Mutations in a minibinder directed at a KOW domain-containing protein

The starting design was a 79-residue helical minibinder that lay with helices 1 and 4 against its target, a KOW domain-containing protein from Gammaproteobacteria. None of these binders was made or assayed, and all structures and binding effects are predictions.

Target sequence: MEKEFYEGNRSKTMPFVINDTVEITFGPAEGKLAVVISIDPNELSMSYLVEQGDGSGDLVIEAKHLKLI

Starting design: SRAFLKYMRKRAEYIVGQLGGEDGERLMELVSLVEAAETKEELEALLPEVRAAAEATDSELYRVVFRALARNVRRLIAQ

Modelled complex:
């Protein structure tokens, strides 16, 4: 439920929540810091929209490629 | 519609506990001002201050958090 995401209530099926600070651990953005801003609307594999801290824009990243900081 | 501000504060407090400094003081000040804002005009006035703080910090982690706060302010304005 979106409510749990916005309230910061993690679960087995939603390991990240709004405003989590994360490191991207795979792909062309590997090593970049970002903030979780929404659940991916096409959530097929626990994916999240994140905003990169360097201002280069938003990315959709799978949960397995994010690490909470 | 303001639930994400509670978690925003928790995240900010965690980061300030790790890094401290003038950026931490500014972050907590801005978080408090956003929480206290009651009008769209107040929020619109805060947005450039949050963005300026994001640009001013030398810390990548503080920059991420300031940008998150700016996005939260934009969400409140859009409501």

Binder helix 1 ran past target E7 and R10, along the stretch from V17 to T21, and on to the terminal I69. Helix 4 covered target L33, V35 and I37 and reached the acidic E51 and D58. Both helices hydrogen-bonded to target N19.

Variant 1. Y7->T/I15->M/E60->R/R75->K altered both helices. Binder Y7 had hydrogen-bonded to target R10 and D20, I15 had grazed target T21, E60 had rested on target L33, and R75 had met target I18 and the I37 backbone. Computed binding went down, and the starting design remained the current lead. The variant could not be placed reliably on the target, so no single mutation could be blamed.

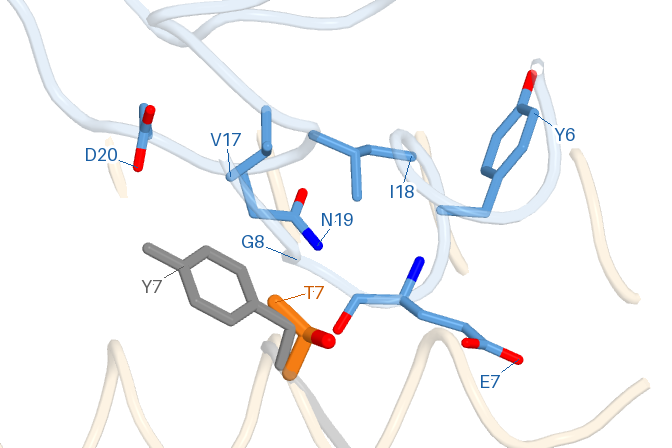
Y7->T overlaid on the earlier pose near target V17, N19 and D20, with the old side chain gray, the new one orange and target residues blue. Here and below, any dashes link polar atoms that lie close in one sampled model; the discussion ignores those that don't recur across predictions.

Variant 2. Y7->D/N72->T replaced the tyrosine bonded to target R10 and D20 and the asparagine bonded to target N19. The pair lowered computed binding and was dropped. No dependable pose emerged, but an aspartate near target E7 and D20 may have been repelled, and threonine may have been too short to reach N19.

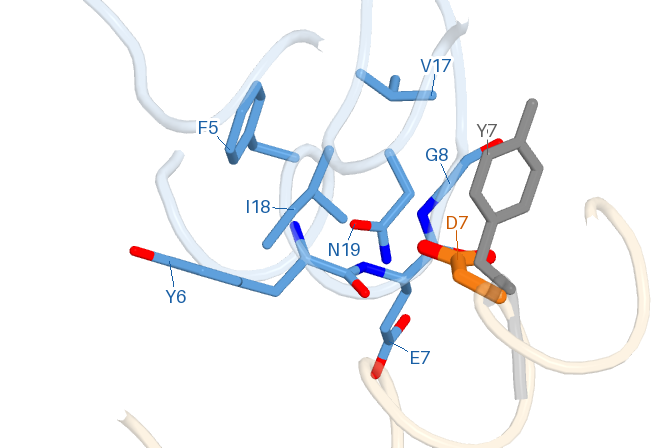
Y7->D overlaid on the earlier pose near target E7, G8 and I18.

Variant 3. In A3->L/Y7->I/V34->A/A68->N, the outgoing A3 had touched target E7, Y7 had bonded to target R10 and D20, and A68 had lain on target V35. Binder V34, in helix 2, had no lasting contact. Computed binding went up sharply, and this became the current lead. I7 now packed against target E7, G8 and I18, while L3 stayed on E7. N68 kept target V35 and added a hydrogen bond to N19. Elsewhere, binder R11 bonded to target T21, Y14 reached target I69, and V64 shifted from target A34 and V35 to G53. The nonpolar packing at position 7 and the extra bond to N19 were plausible causes, though neither was isolated.

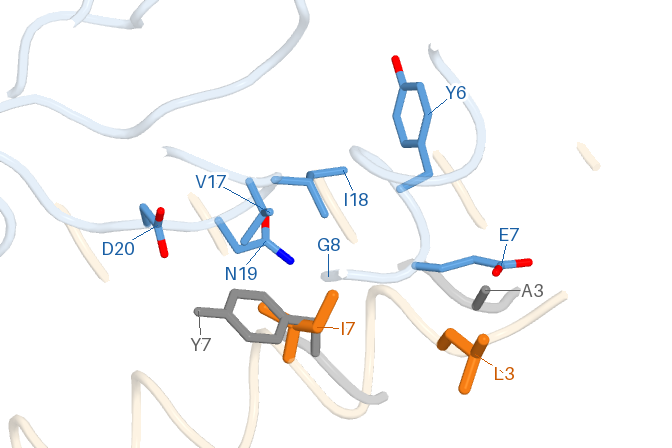
Y7->I and A3->L with target E7, G8, I18 and D20.

Variant 4. F4->I/V64->A/R67->Y/R75->I changed F4, which lay on target I18, V64 and R67, which both met target G53, and R75, which reached target I18 and I37. Computed binding fell far below that of the current lead, which was kept. There was no trustworthy pose to inspect. Smaller side chains at positions 4 and 64 may have cost packing, and the loss of the arginines may have cost hydrogen bonds to the target backbone.

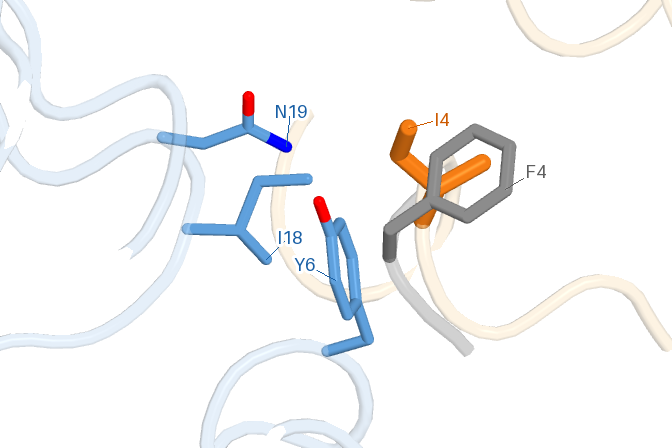
F4->I overlaid on the earlier pose beside target Y6, I18 and N19.

Variant 5. I7->V/N68->H trimmed the isoleucine on target E7, G8 and I18 and enlarged the residue touching target N19 and V35. A large drop in computed binding followed, and neither mutation was retained. V7 kept the same partners, and H68 still bonded to target N19 while also reaching I37. However, binder R11, Y14 and L61 lost contacts with target T21, I69 and L33, respectively, suggesting that the binder had shifted to a poorer fit.

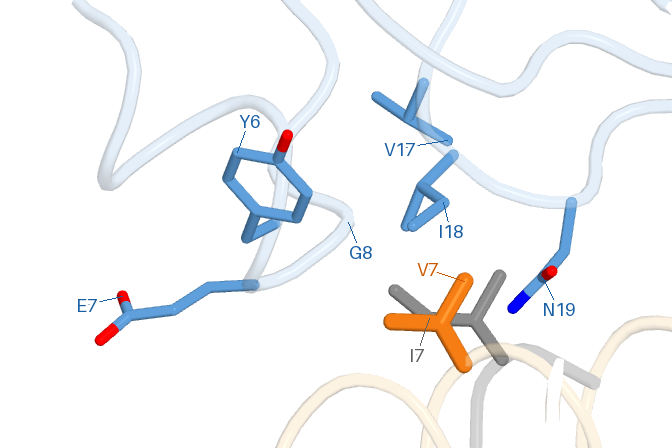
I7->V with target E7, G8 and I18.

Variant 6. R11->F/E60->R/N72->G/R75->Y replaced four polar residues. R11 had engaged target T21, L68 and the I69 backbone, E60 had touched target L33, N72 had bonded to target N19, and R75 had met target I18 and I37. Computed binding went down steeply, leaving the current lead in place. The pose was unresolved, but phenylalanine and glycine cannot form side-chain hydrogen bonds as R11 and N72 had, which probably contributed.

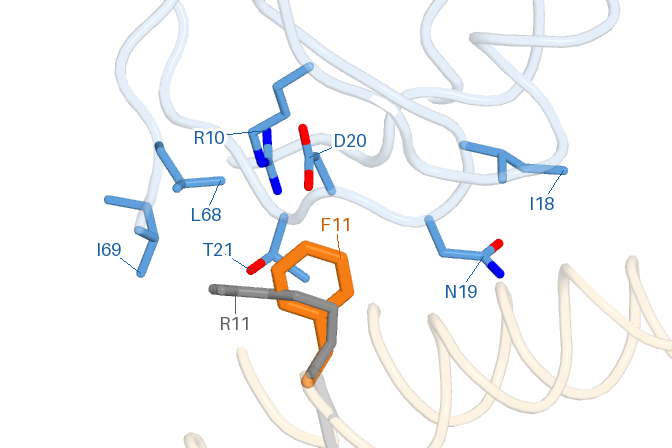
R11->F overlaid on the earlier pose near target T21, L68 and I69.

Variant 7. M8->F was a single mutation in helix 1, where methionine had rested against target N19. Computed binding went up, and F8 was carried into the current lead. The ring also lay on N19, although binder R11 lost its bond to target T21 and R75 loosened from target I18 and I37. A broad, rigid ring may have covered the asparagine better than the flexible methionine did.

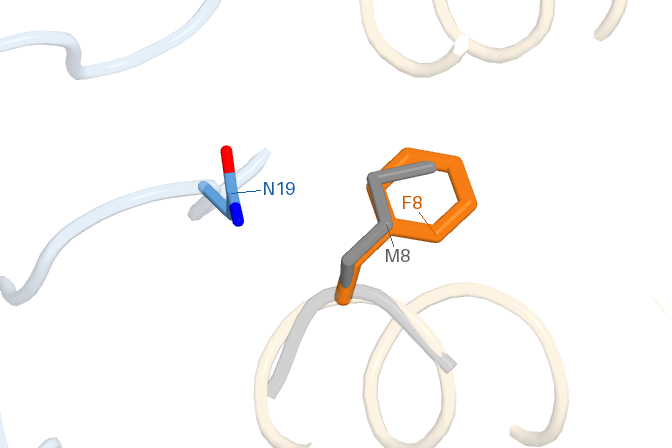
M8->F beside target N19.

Variant 8. L3->V/F8->N/N68->F/R71->H affected L3 on target E7, F8 on target N19, N68 on target N19 and V35, and R71, which crossed target I37 and formed a salt bridge with E51. The variant was set aside after computed binding dropped heavily. It had no reliable placement. The likely costs were less cover and hydrogen bonding around target N19 and the loss of the salt bridge.

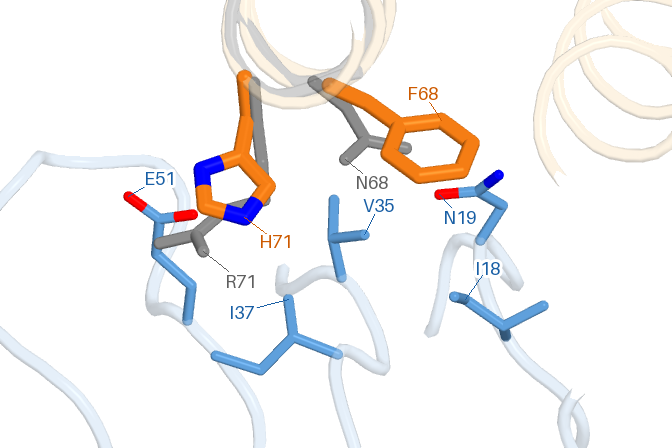
N68->F and R71->H overlaid on the earlier pose near target N19, V35, I37 and E51.

Variant 9. I7->D/R71->V exchanged the isoleucine on target E7, G8 and I18 and the arginine paired with target E51. Computed binding went down by a wide margin, and the current lead stood. Although the pose was uncertain, adding a negative charge near one target glutamate and removing a positive charge near another would both be expected to hurt.

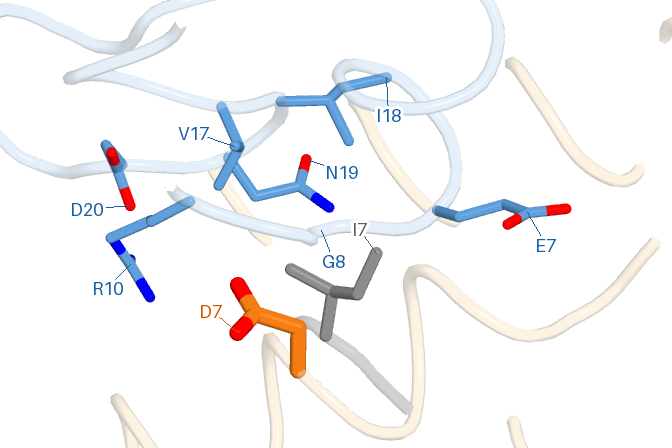
I7->D with target E7, G8, I18 and D20.

Variant 10. In F8->H/R11->H/L61->M/R71->Q, the original F8 had covered target N19, R11 had held target L68 and I69, L61 had packed against target L33 and I69, and R71 had met target I37 and E51. Computed binding was much lower, and none of the four was kept. No clear binding mode was found. Removing two long, positive side chains from the face of an acidic target was one possible cause.

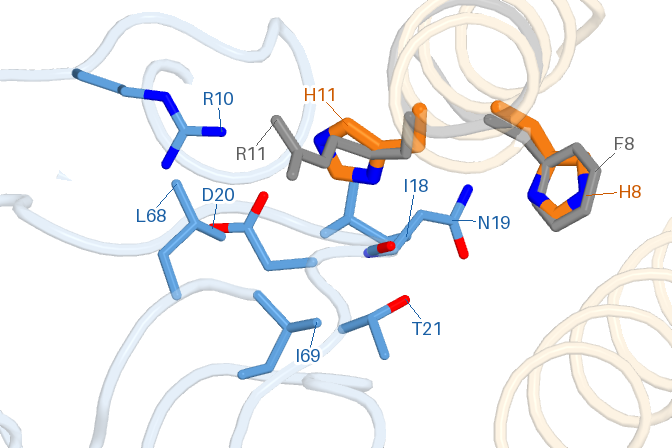
R11->H and F8->H overlaid on the earlier pose near target N19, L68 and I69.

Variant 11. L61->V/V64->I made two conservative swaps in helix 4, where L61 had contacted target L33 and I69 and V64 had contacted target L33 and G53. Together they sent computed binding sharply down and were discarded. V61 only grazed target L33, whereas I64 kept its partners and added target V35. Valine at position 61 seemed too short to span the hydrophobic patch, though crowding at position 64 was not excluded.

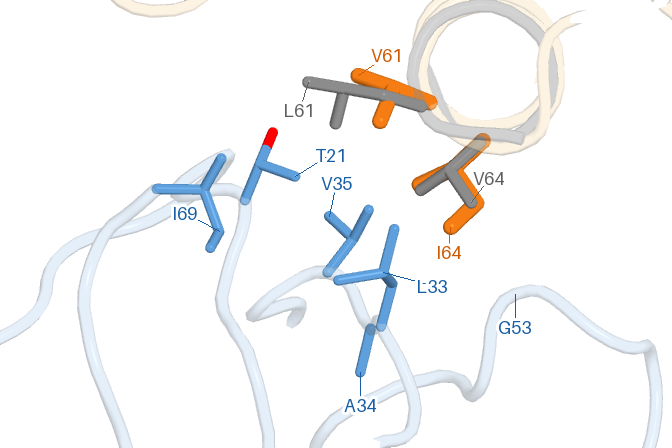
V64->I and L61->V with target L33, V35, G53 and I69.

Variant 12. L3->Y/L61->I replaced one leucine on target E7 and another on target L33 and I69. Computed binding declined greatly, so both leucines stayed. Y3 still lay against E7, but I61 made only marginal contact with L33 and I69. Isoleucine has the same size as leucine but branches nearer the backbone, so shape may have mattered here as well as hydrophobicity.

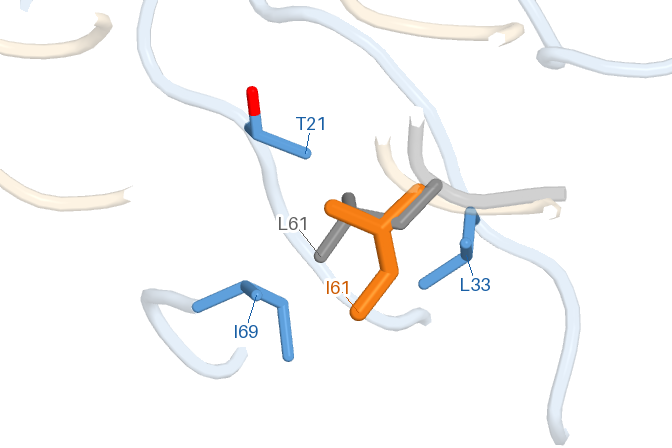
L61->I with target T21, L33 and I69.

Variant 13. I7->L/E60->V changed the residue on target E7, G8 and I18 and the glutamate on target L33. The result was a large fall in computed binding, with no change of lead. L7 no longer packed against target I18, and V60 scarcely reached target L33. These losses apparently outweighed the contacts gained by binder I15 with target T21 and by R75 with the target I37 backbone.

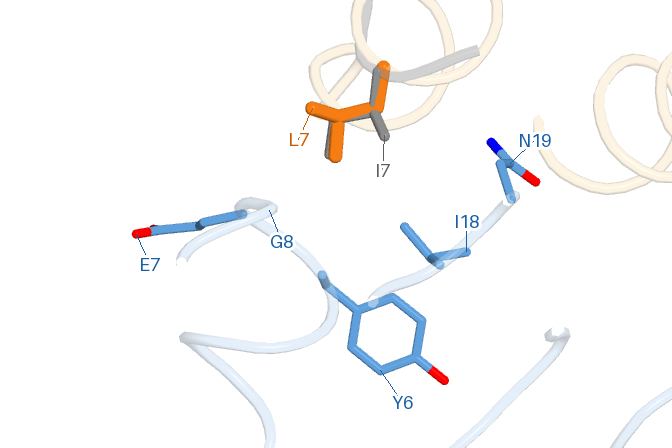
I7->L with target E7, G8 and I18.

Variant 14. R11->V removed an arginine that sat close to the like-charged target R10, lay along target L68 and hydrogen-bonded to the I69 backbone. Computed binding went down severely, and R11 was retained. The variant found no convincing pose. Because this mutation stood alone, the loss belonged to position 11, where arginine's reach and hydrogen bonding were presumably worth more than relief from charge repulsion.

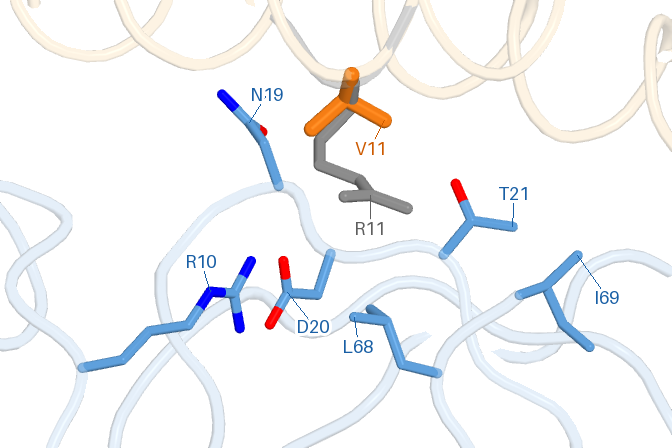
R11->V overlaid on the earlier pose near target R10, L68 and I69.

Variant 15. E60->G/L61->W altered two neighbours on target L33, of which L61 also touched target I69. Computed binding ended far below the current lead, and the pair was dropped. With no credible pose, the cause remained open. Tryptophan may have been too bulky for the patch, while glycine offered no side chain and could have loosened helix 4.

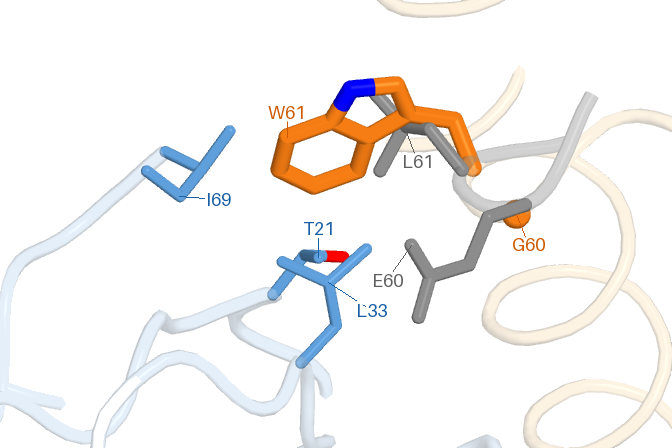
L61->W and E60->G with target T21, L33 and I69.

Variant 16. Y14->H/D58->K changed a helix 1 tyrosine resting on target I69 and a binder loop aspartate with no persistent target contact. Computed binding went up, and both mutations entered the current lead. H14 only brushed I69 and K58 formed no stable contact, so the contacts did not explain the gain. A more positive binder may have suited the acidic target at longer range.

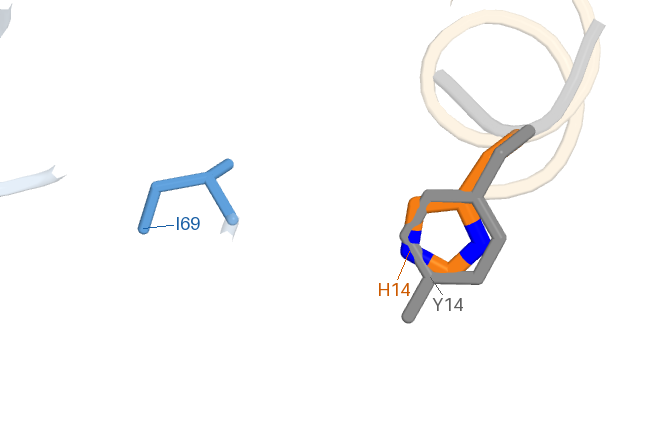
Y14->H beside target I69.

Variant 17. In F4->W/I7->V/R67->E/R75->M, the outgoing F4 and I7 had shared target I18, R67 had bonded to the target G53 backbone, and R75 had skimmed target Y6, I18 and I37. Computed binding dropped steeply, and the current lead was kept. W4 added target Y6 and V7 kept its partners, but E67 hardly met target G53 and M75 held no contact. Binder R63 took over the G53 bond, while R71 traded its salt bridge with target E51 for a bond to N19. The broken salt bridge and the new negative charge nearby were possible causes.

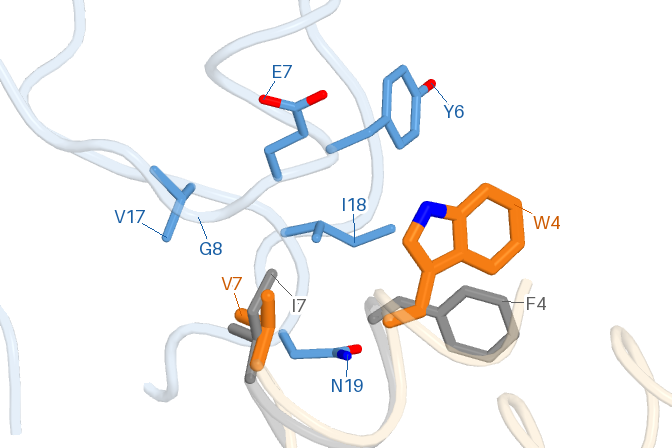
I7->V and F4->W with target Y6, E7, G8 and I18.

Variant 18. L61->Y/R67->Y put tyrosines in place of the leucine on target L33 and I69 and the arginine bonded to target G53. Neither was adopted, as computed binding went down a long way. The complex could not be modelled with confidence. A ring at position 61 may have fitted poorly, as suspected for tryptophan, but the loss of R67 could also have counted.

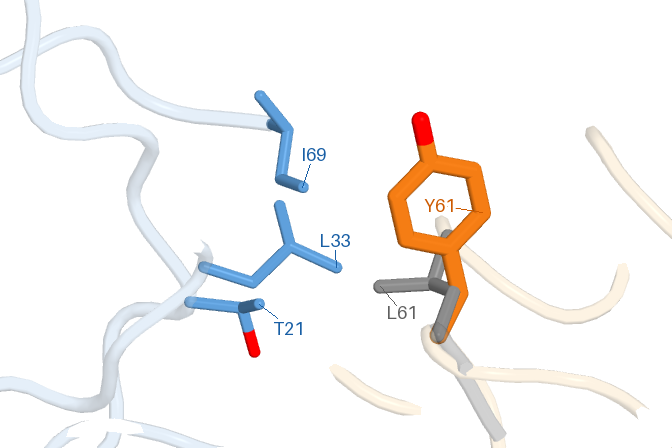
L61->Y with target T21, L33 and I69.

Variant 19. I7->K/L61->V/V64->I/R71->N altered I7 on target E7, G8 and I18, the L61 and V64 pair on target L33, and R71 on target I37 and E51. Computed binding fell heavily, and the current lead was unchanged. No settled pose was obtained. The mutations at positions 61 and 64 had already been costly together, so the effects of the other two could not be separated.

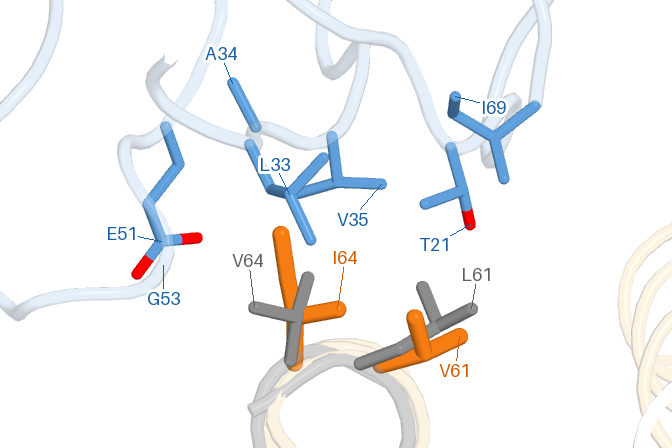
V64->I and L61->V with target L33, V35, G53 and I69.

The best design overall was variant 16, which carried A3->L/Y7->I/M8->F/Y14->H/V34->A/D58->K/A68->N relative to the start. Its computed binding was far above that of the starting design, and its interface was predicted with confidence.

Final design: SRLFLKIFRKRAEHIVGQLGGEDGERLMELVSLAEAAETKEELEALLPEVRAAAEATKSELYRVVFRNLARNVRRLIAQ

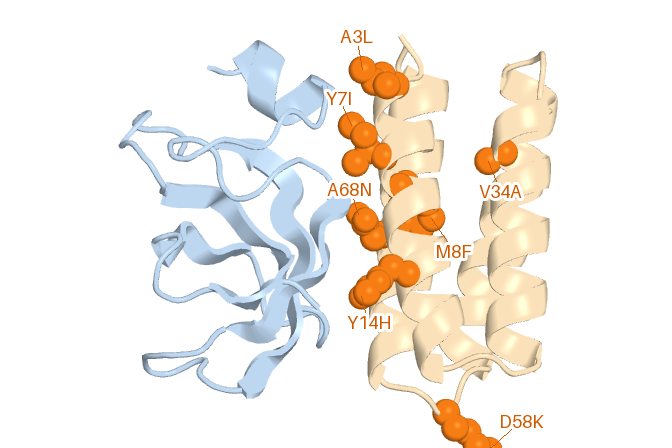
The final complex, with the target pale blue, the binder pale orange and the side chains that differ from the start as orange spheres.

On helix 1, the predictions favored nonpolar side chains over target E7, G8, I18 and N19, supplied by binder L3, F4, I7 and F8, together with R11 reaching target L68 and the I69 backbone. Only F8 and R11 were supported by single mutations, and the other preferences were inferred from combinations. On helix 4, they favored L61 and V64 on target L33, the compact amides N68 and N72 bonded to target N19, and the long, positive R67 and R71 meeting the target G53 backbone and E51. They argued against polar or charged residues at position 7, larger rings at positions 61 and 68, and replacing the arginines at positions 11, 67 and 71. Even swaps among leucine, isoleucine and valine at positions 7 and 61 accompanied large predicted losses, suggesting that this target selects for side-chain shape as well as hydrophobicity.